The target was a secreted protein from Thalassomonas, possibly a single domain of it.

Target sequence: MSYSPVASALIALLACQDSAILQIAKASTPEKKAYFQRQEAKIMCCFLDLLNELSEEGQQQILKVVKVEI

Starting nanobody (VHH), numbered sequentially along the chain: QVQLQESGGGLVQAGGSLRLSCAASGTIFSFRNMGWYRQAPGKERELVASIALNDGTNYADSVKGRFTISRDNAKNTVYLQMNSLKPEDTAVYYCAVLPLRLSGDVDNVGYWGQGTQVTVSS

Backbone model:
Amino acid sequence: MSYSPVASALIALLACQDSAILQIAKASTPEKKAYFQRQEAKIMCCFLDLLNELSEEGQQQILKVVKVEI
Amino acid sequence: QVQLQESGGGLVQAGGSLRLSCAASGTIFSFRNMGWYRQAPGKERELVASIALNDGTNYADSVKGRFTISRDNAKNTVYLQMNSLKPEDTAVYYCAVLPLRLSGDVDNVGYWGQGTQVTVSS
Repeated sequence: MSYSPVASALIALLACQDSAILQIAKASTPEKKAYFQRQEAKIMCCFLDLLNELSEEGQQQILKVVKVEI
Repeated sequence: QVQLQESGGGLVQAGGSLRLSCAASGTIFSFRNMGWYRQAPGKERELVASIALNDGTNYADSVKGRFTISRDNAKNTVYLQMNSLKPEDTAVYYCAVLPLRLSGDVDNVGYWGQGTQVTVSS
């Protein structure tokens, strides 16, 4: 199964997002926390901008890879 | 960038109901996994309910059937409807942003609200 270039970029951004969230959680100083919060926000803005280039069906396919919280 | 503010806590008699709200500000809310945690005195903070970006929900066994998590993406708000409250539900309740693909372990939470106190009297 191969993804389009846009879909592949979206999946990579999801991984980057979770990495940023982990860095926020682990941050030992307010300065590191603020830095990773800014990175997390940029990643989400990029993700949403790129997601909006897909059809509604394509958007739903990407959203299926998001984990359901247990 | 993301700021979370809980509201709706208070004192309620056992058997009563409360609705907690969590207003989120900052970047777009609708593409975040959100959760409610609680922490009773002397206890560890625990995940009570979560709602995923695709609107999938999950609940701790102790609250299933009594609590309902929901979200209103237009208002950037997550709710926790708490019915049939018991004294053991007394805790500070926290709104949180959870990871998209990792577990909701407390150590994986990147954003916390300030908390709202819920006290259930007998």

All structures and effects on binding described here were computed, not measured, and may be mistaken.

## Step 1: N58Y

The binder's Asn58, in CDR2, lay against Ile70 at the target's C-terminus and was replaced with tyrosine. Predicted binding was essentially unchanged, and the starting design was kept. Tyr58 rested on the same isoleucine, so the larger ring apparently added little at this edge of the interface.

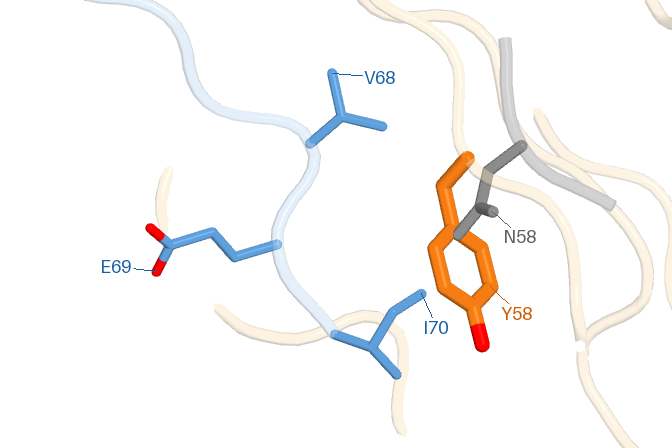
N58Y near target Val68, Glu69 and Ile70, with the old side chain in gray, the new one in orange and target residues in blue. These views use one predicted model apiece and draw its polar contacts as dashes; the text follows the consensus of the predictions, so the two can differ.

## Step 2: P99M

In CDR3, P99M replaced a proline that only grazed the target's Asp18 and Ile21. The variant ranked lower and was set aside. It could not be placed reliably on the target, so its contacts were unknown. Proline restricts the backbone and may have helped to shape the loop in a way that flexible methionine could not.

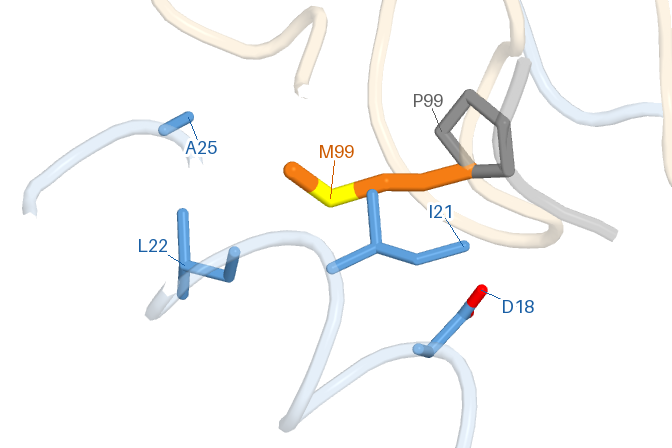
P99M beside target Asp18, Ile21, Leu22 and Ala25.

## Step 3: V97Y/L100S

Both substitutions fell in CDR3. Val97 had brushed target Ile21, while Leu100 had packed against target Leu14, Gln17 and Val66 and formed backbone hydrogen bonds with Asp18 and Lys67. The pair was predicted to diminish binding and was dropped. No dependable binding mode emerged. Crowding by tyrosine or the loss of leucine's nonpolar surface could have been responsible, but the effects could not be separated.

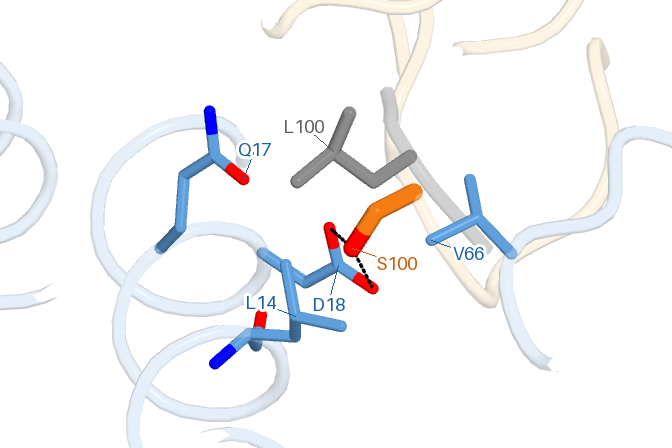
L100S with target Leu14, Gln17, Asp18 and Val66.

## Step 4: G104R

Gly104 in CDR3, which had only marginal contact with target Glu69, became arginine. By the model, this variant was less likely to bind, and glycine was retained. Although arginine could in principle pair with glutamate, no convincing complex was obtained. The loop may have needed the small size or backbone freedom of glycine here.

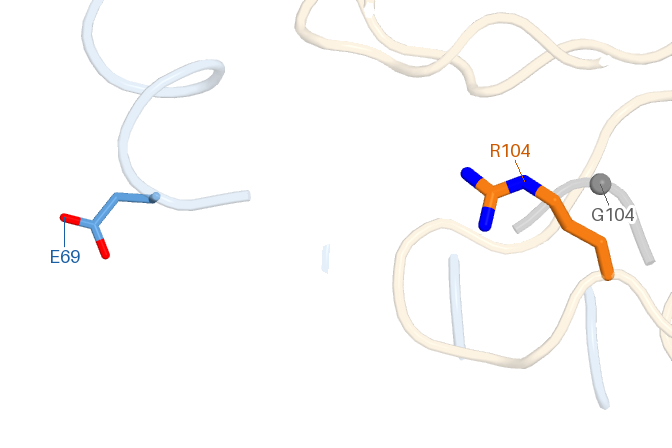
G104R next to target Glu69.

## Step 5: T27S

T27S removed a methyl group from a CDR1 residue that lightly touched target Ala41. Predicted binding was improved, and this variant became the best design so far. Ser27 made the same faint contact, which left the gain unexplained by the interface. Removing the branched side chain may have eased the conformation of CDR1.

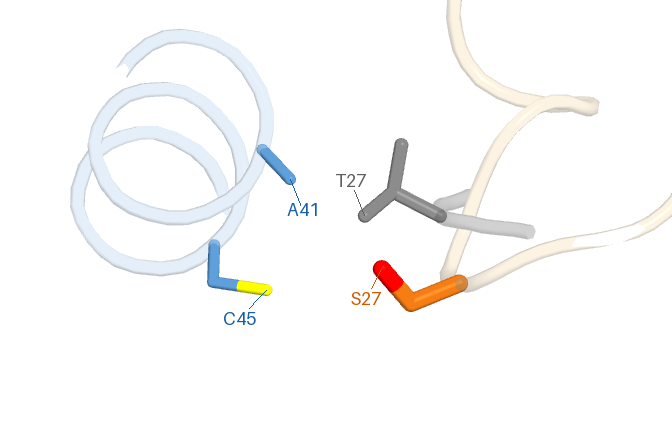
T27S near target Ala41 and Cys45.

## Step 6: G104P

The binder's Gly104, still at the fringe of target Glu69, was changed to proline. This ranked lower than the T27S design and was not kept.

Pro104 packed against Glu69, the binder's Asn33 and Leu100 gained packing on target Val68 and Val66, respectively, and its Arg101 formed a salt bridge with target Asp18. However, hydrogen bonds were lost from binder Asn54 to the target's Leu63 backbone and from the binder's Leu102 backbone to Asp18. Together with the arginine result, this suggested that glycine permitted a loop shape that the added contacts could not make up for.

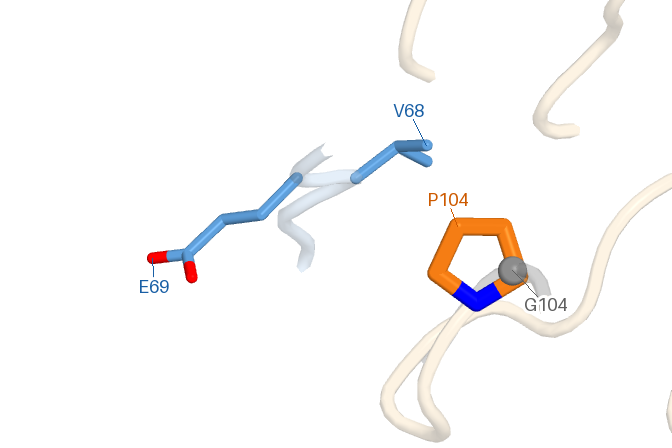
G104P alongside target Val68 and Glu69.

## Step 7: Y111W

Tyr111, at the end of CDR3, packed against the target's helical residues Ile21, Ile24, Gln37 and Glu40 and hydrogen-bonded to Glu40. Its replacement with tryptophan reduced predicted binding, so the T27S design stood.

Trp111 kept the packing on Ile24, Gln37 and Glu40 but lost the Ile21 contact and the hydrogen bond. Elsewhere, the binder gained packing on target Val68 and Ala15, while its Leu102 backbone lost the bond to Asp18. In this setting, the larger ring probably did not compensate for the missing polar interactions.

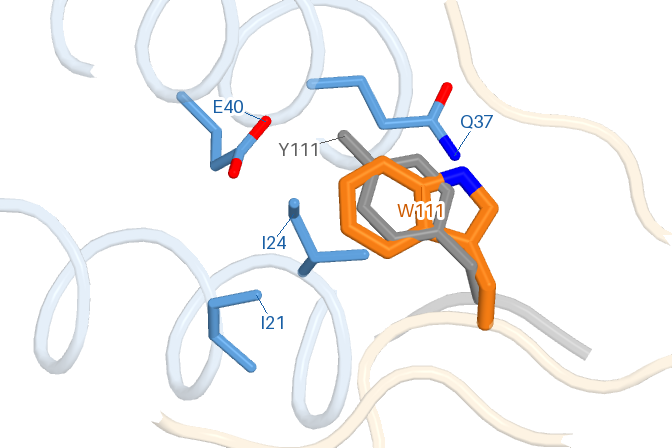
Y111W among target Ile21, Ile24, Gln37 and Glu40.

## Step 8: L53V

L53V shortened a CDR2 side chain that rested on target Leu63. The model made the variant less likely to bind, and leucine stayed.

Val53 contacted target Val66 instead. The binder's Phe31 gained target Leu51 and Leu63, and its Gln1 reached Gln37, but the hydrogen bonds from binder Asn54 and Leu102 were lost. Valine, which branches close to the backbone, may have lacked the reach to fill leucine's place.

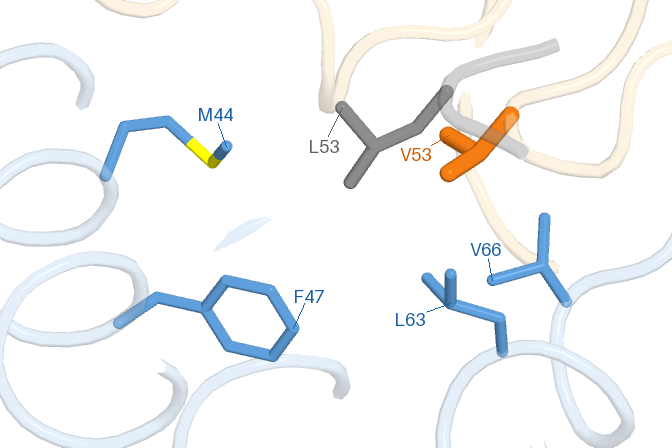
L53V with target Met44, Phe47, Leu63 and Val66.

## Step 9: R32L/S103K

Arg32 in CDR1 formed a salt bridge with target Glu40 and lay against Met44, and Ser103 in CDR3 packed on target Glu69. Changing them to leucine and lysine was predicted to diminish binding, and neither substitution was carried forward. The variant had no well-defined position on the target. Leucine could not have preserved the salt bridge, which made it a plausible cause, although the lysine might also have contributed.

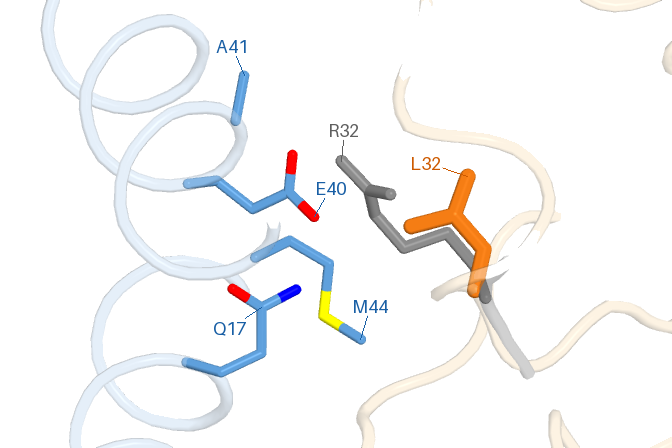
R32L, laid onto the earlier design's pose, with target Gln17, Glu40, Ala41 and Met44.

## Step 10: I28G/Y111W

I28G removed a CDR1 side chain that packed on target Cys45. It was combined with Y111W, at the tyrosine that contacted target Ile21, Ile24, Gln37 and Glu40. The combination was predicted to boost binding, and both substitutions joined T27S in the best design so far.

The nanobody shifted on the target. Gly28 only skimmed target Met44 and Leu48, and Trp111 packed on Ile24, Gln37 and Glu40, while binder Phe31 gained the nonpolar Phe47, Leu51 and Leu63. The binder's Asn33, Leu47 and Ala52 gave up contacts with the target's C-terminal stretch. Because Y111W alone had ranked lower, I28G appeared to make the difference, perhaps by letting Phe31 settle against the helices. Whether glycine would have helped without tryptophan was not tested.

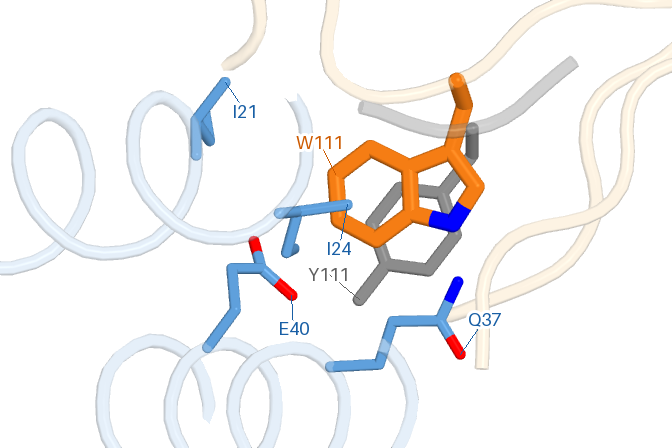
Y111W against target Ile21, Ile24, Gln37 and Glu40.

## Step 11: G28P/L102G

Proline replaced the binder's Gly28, which lay loosely by target Met44 and Leu48, and glycine replaced Leu102, which packed on target Leu22. Predicted binding was sharply reduced, and the pair was discarded.

The binder moved again. Pro28 scarcely reached Leu48, Gly102 had no persistent target contact, and binder Leu53 lost its packing on target Ile70. Stiffening CDR1, loosening CDR3 or both could have unsettled the fit.

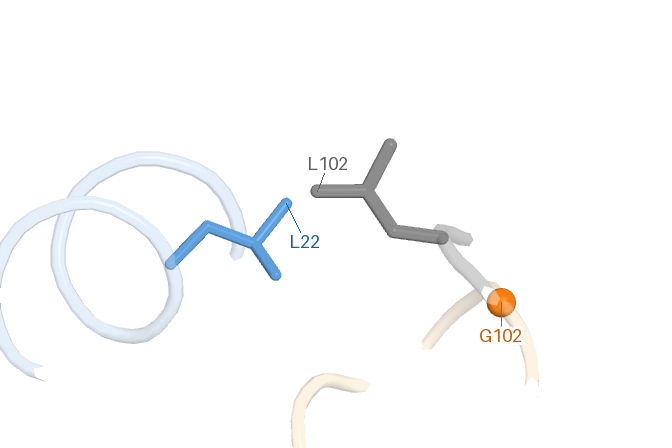
L102G near target Leu22.

## Step 12: L98G

Leu98, early in CDR3, made only glancing contact with target Ile21 and was changed to glycine. The variant ranked higher, and L98G was added to the best design so far.

Gly98 remained just within reach of Ile21, but contacts changed around it. The binder's Pro99 gained packing on target Asp18, Asn108 on Leu22, and Leu53 on Lys67, while Leu100 and Leu102 stopped packing on Asp18 and Leu22, respectively. The benefit was probably indirect, with glycine giving CDR3 room to reseat along the helix.

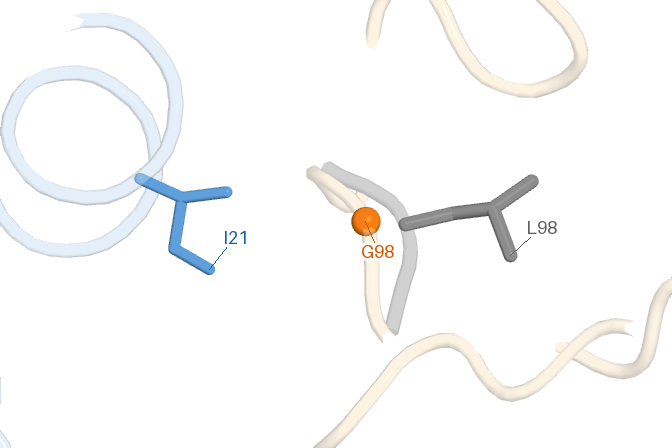
L98G beside target Ile21.

## Step 13: G110S

Gly110 in CDR3 sat close to target Ile21, Ile24, Ala25 and Lys33, touching each only lightly. With serine here, the design was much less likely to bind, by the model, and glycine was kept.

Ser110 hydrogen-bonded to the Ile21 backbone and packed on Ile24. However, binder Leu53 and Pro99 lost their packing on target Lys67 and Asp18, and the binder's Arg101 backbone lost its hydrogen bond to Asp18. Even a small side chain seemed enough to disturb the loop's close approach to the helix.

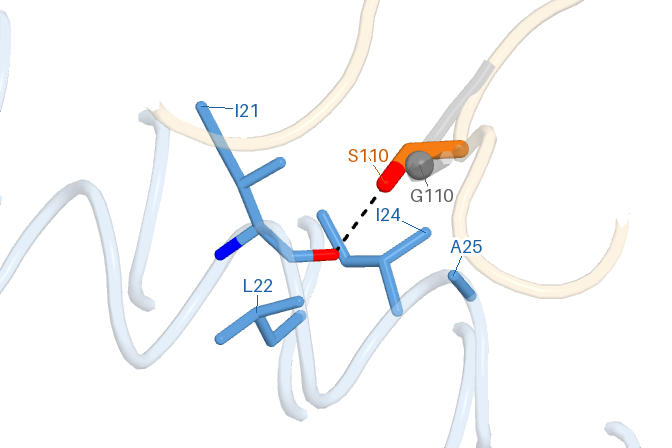
G110S with target Ile21, Leu22, Ile24 and Ala25.

## Step 14: N54L/L100A

Asn54 in CDR2 had slight contact with target Lys67. Leu100 in CDR3 packed on target Leu14 and Ile70 and bonded through its backbone to Asp18. Substituting leucine and alanine, respectively, left predicted binding about the same, and the best design so far was not replaced.

Leu54 packed against target Leu63, Lys64 and Lys67, while Ala100 kept only the backbone hydrogen bond. New packing in one loop may have offset its loss in the other, or neither side chain may have mattered much.

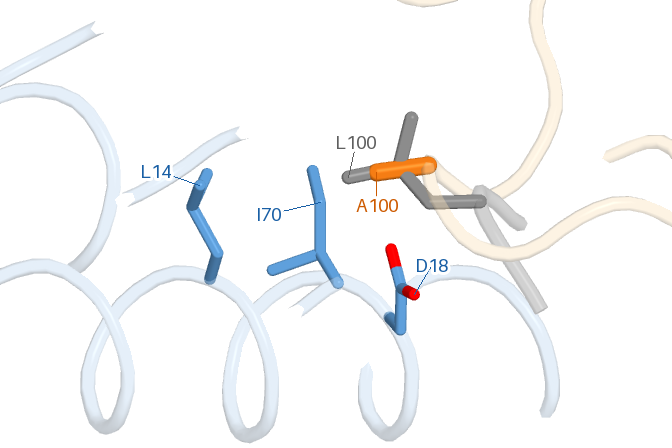
L100A near target Leu14, Asp18 and Ile70.

## Step 15: L53V

L53V was tried on the current design, in which the binder's Leu53 packed against target Lys67 and Ile70. It ranked far lower and was not adopted. Val53 again contacted Val66, giving up both of leucine's partners. The decline on two backgrounds supported the inference that this position needed leucine's length or shape.

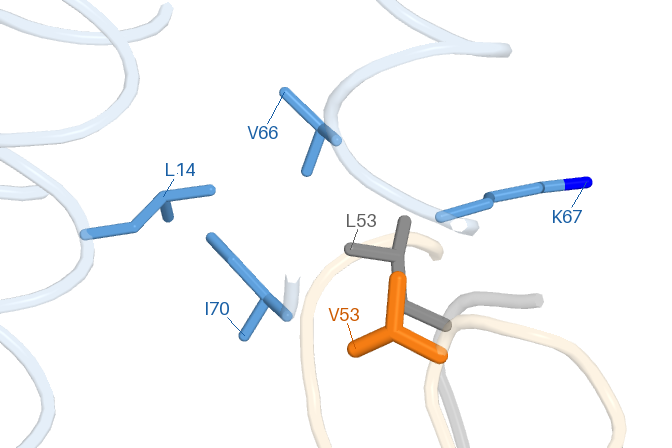
L53V among target Leu14, Val66, Lys67 and Ile70.

## Step 16: G110F

Phenylalanine replaced the binder's Gly110, which bordered target Ile21, Ile24, Ala25 and Lys33. The substitution was predicted to diminish binding greatly and was rejected. No reliable complex was modelled. Given the serine result, the simplest reading was that this position had little room for a side chain, whether polar or aromatic.

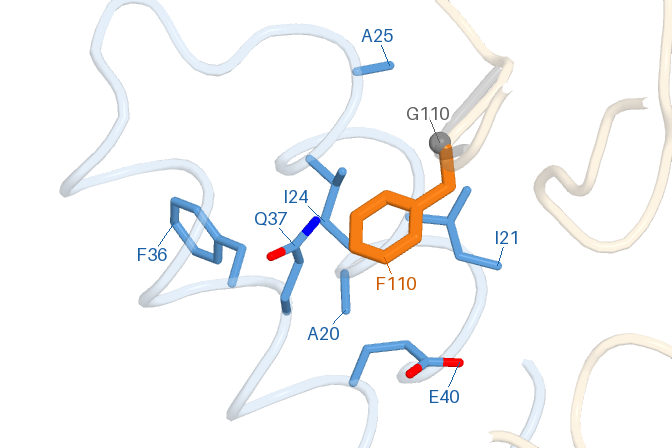
G110F, laid onto the earlier design's pose, with nearby target residues including Ile21, Ile24, Ala25 and Phe36.

## Final design and target preferences

The best design overall came from step 12 and carried T27S/I28G/L98G/Y111W. It ranked far higher than the starting nanobody, and its interface was predicted with moderate confidence.

Final sequence: QVQLQESGGGLVQAGGSLRLSCAASGSGFSFRNMGWYRQAPGKERELVASIALNDGTNYADSVKGRFTISRDNAKNTVYLQMNSLKPEDTAVYYCAVGPLRLSGDVDNVGWWGQGTQVTVSS

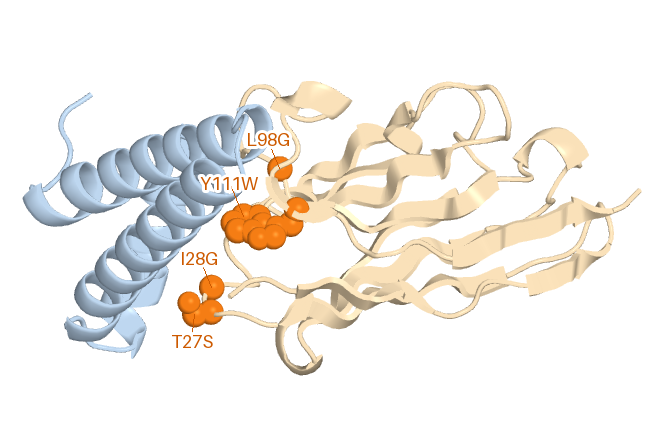
The whole final complex, with the target in pale blue, the binder in pale orange and side chains that differ from the start as orange spheres.

The predictions favored large nonpolar side chains at a few binder positions. Phe31 covered target Phe47, Leu48, Leu51 and Leu63, although it was never varied. Leu53 reached target Lys67 and Ile70. An aromatic ring at position 111 lay on target Ile21, Ile24, Gln37 and Glu40, with tryptophan favored only alongside Gly28.

The favored designs also met the target's acidic residues with polar partners. Binder Arg32 paired its positive charge with Glu40 and packed on Met44, and the backbones of Leu100 and Arg101 hydrogen-bonded to Asp18. Binder Pro99 packed on target Asp18 and Ile21, Asn108 on Leu22, and Leu100 on Leu14 and Ile70, though alanine at 100 was tolerated together with Leu54.

Around these contacts, the predictions favored small binder residues: serine at 27 and glycine at 28, 98, 104 and 110. They argued against valine at 53, methionine at 99 and, above all, adding a side chain at 110, where a new local contact came at the expense of the wider fit.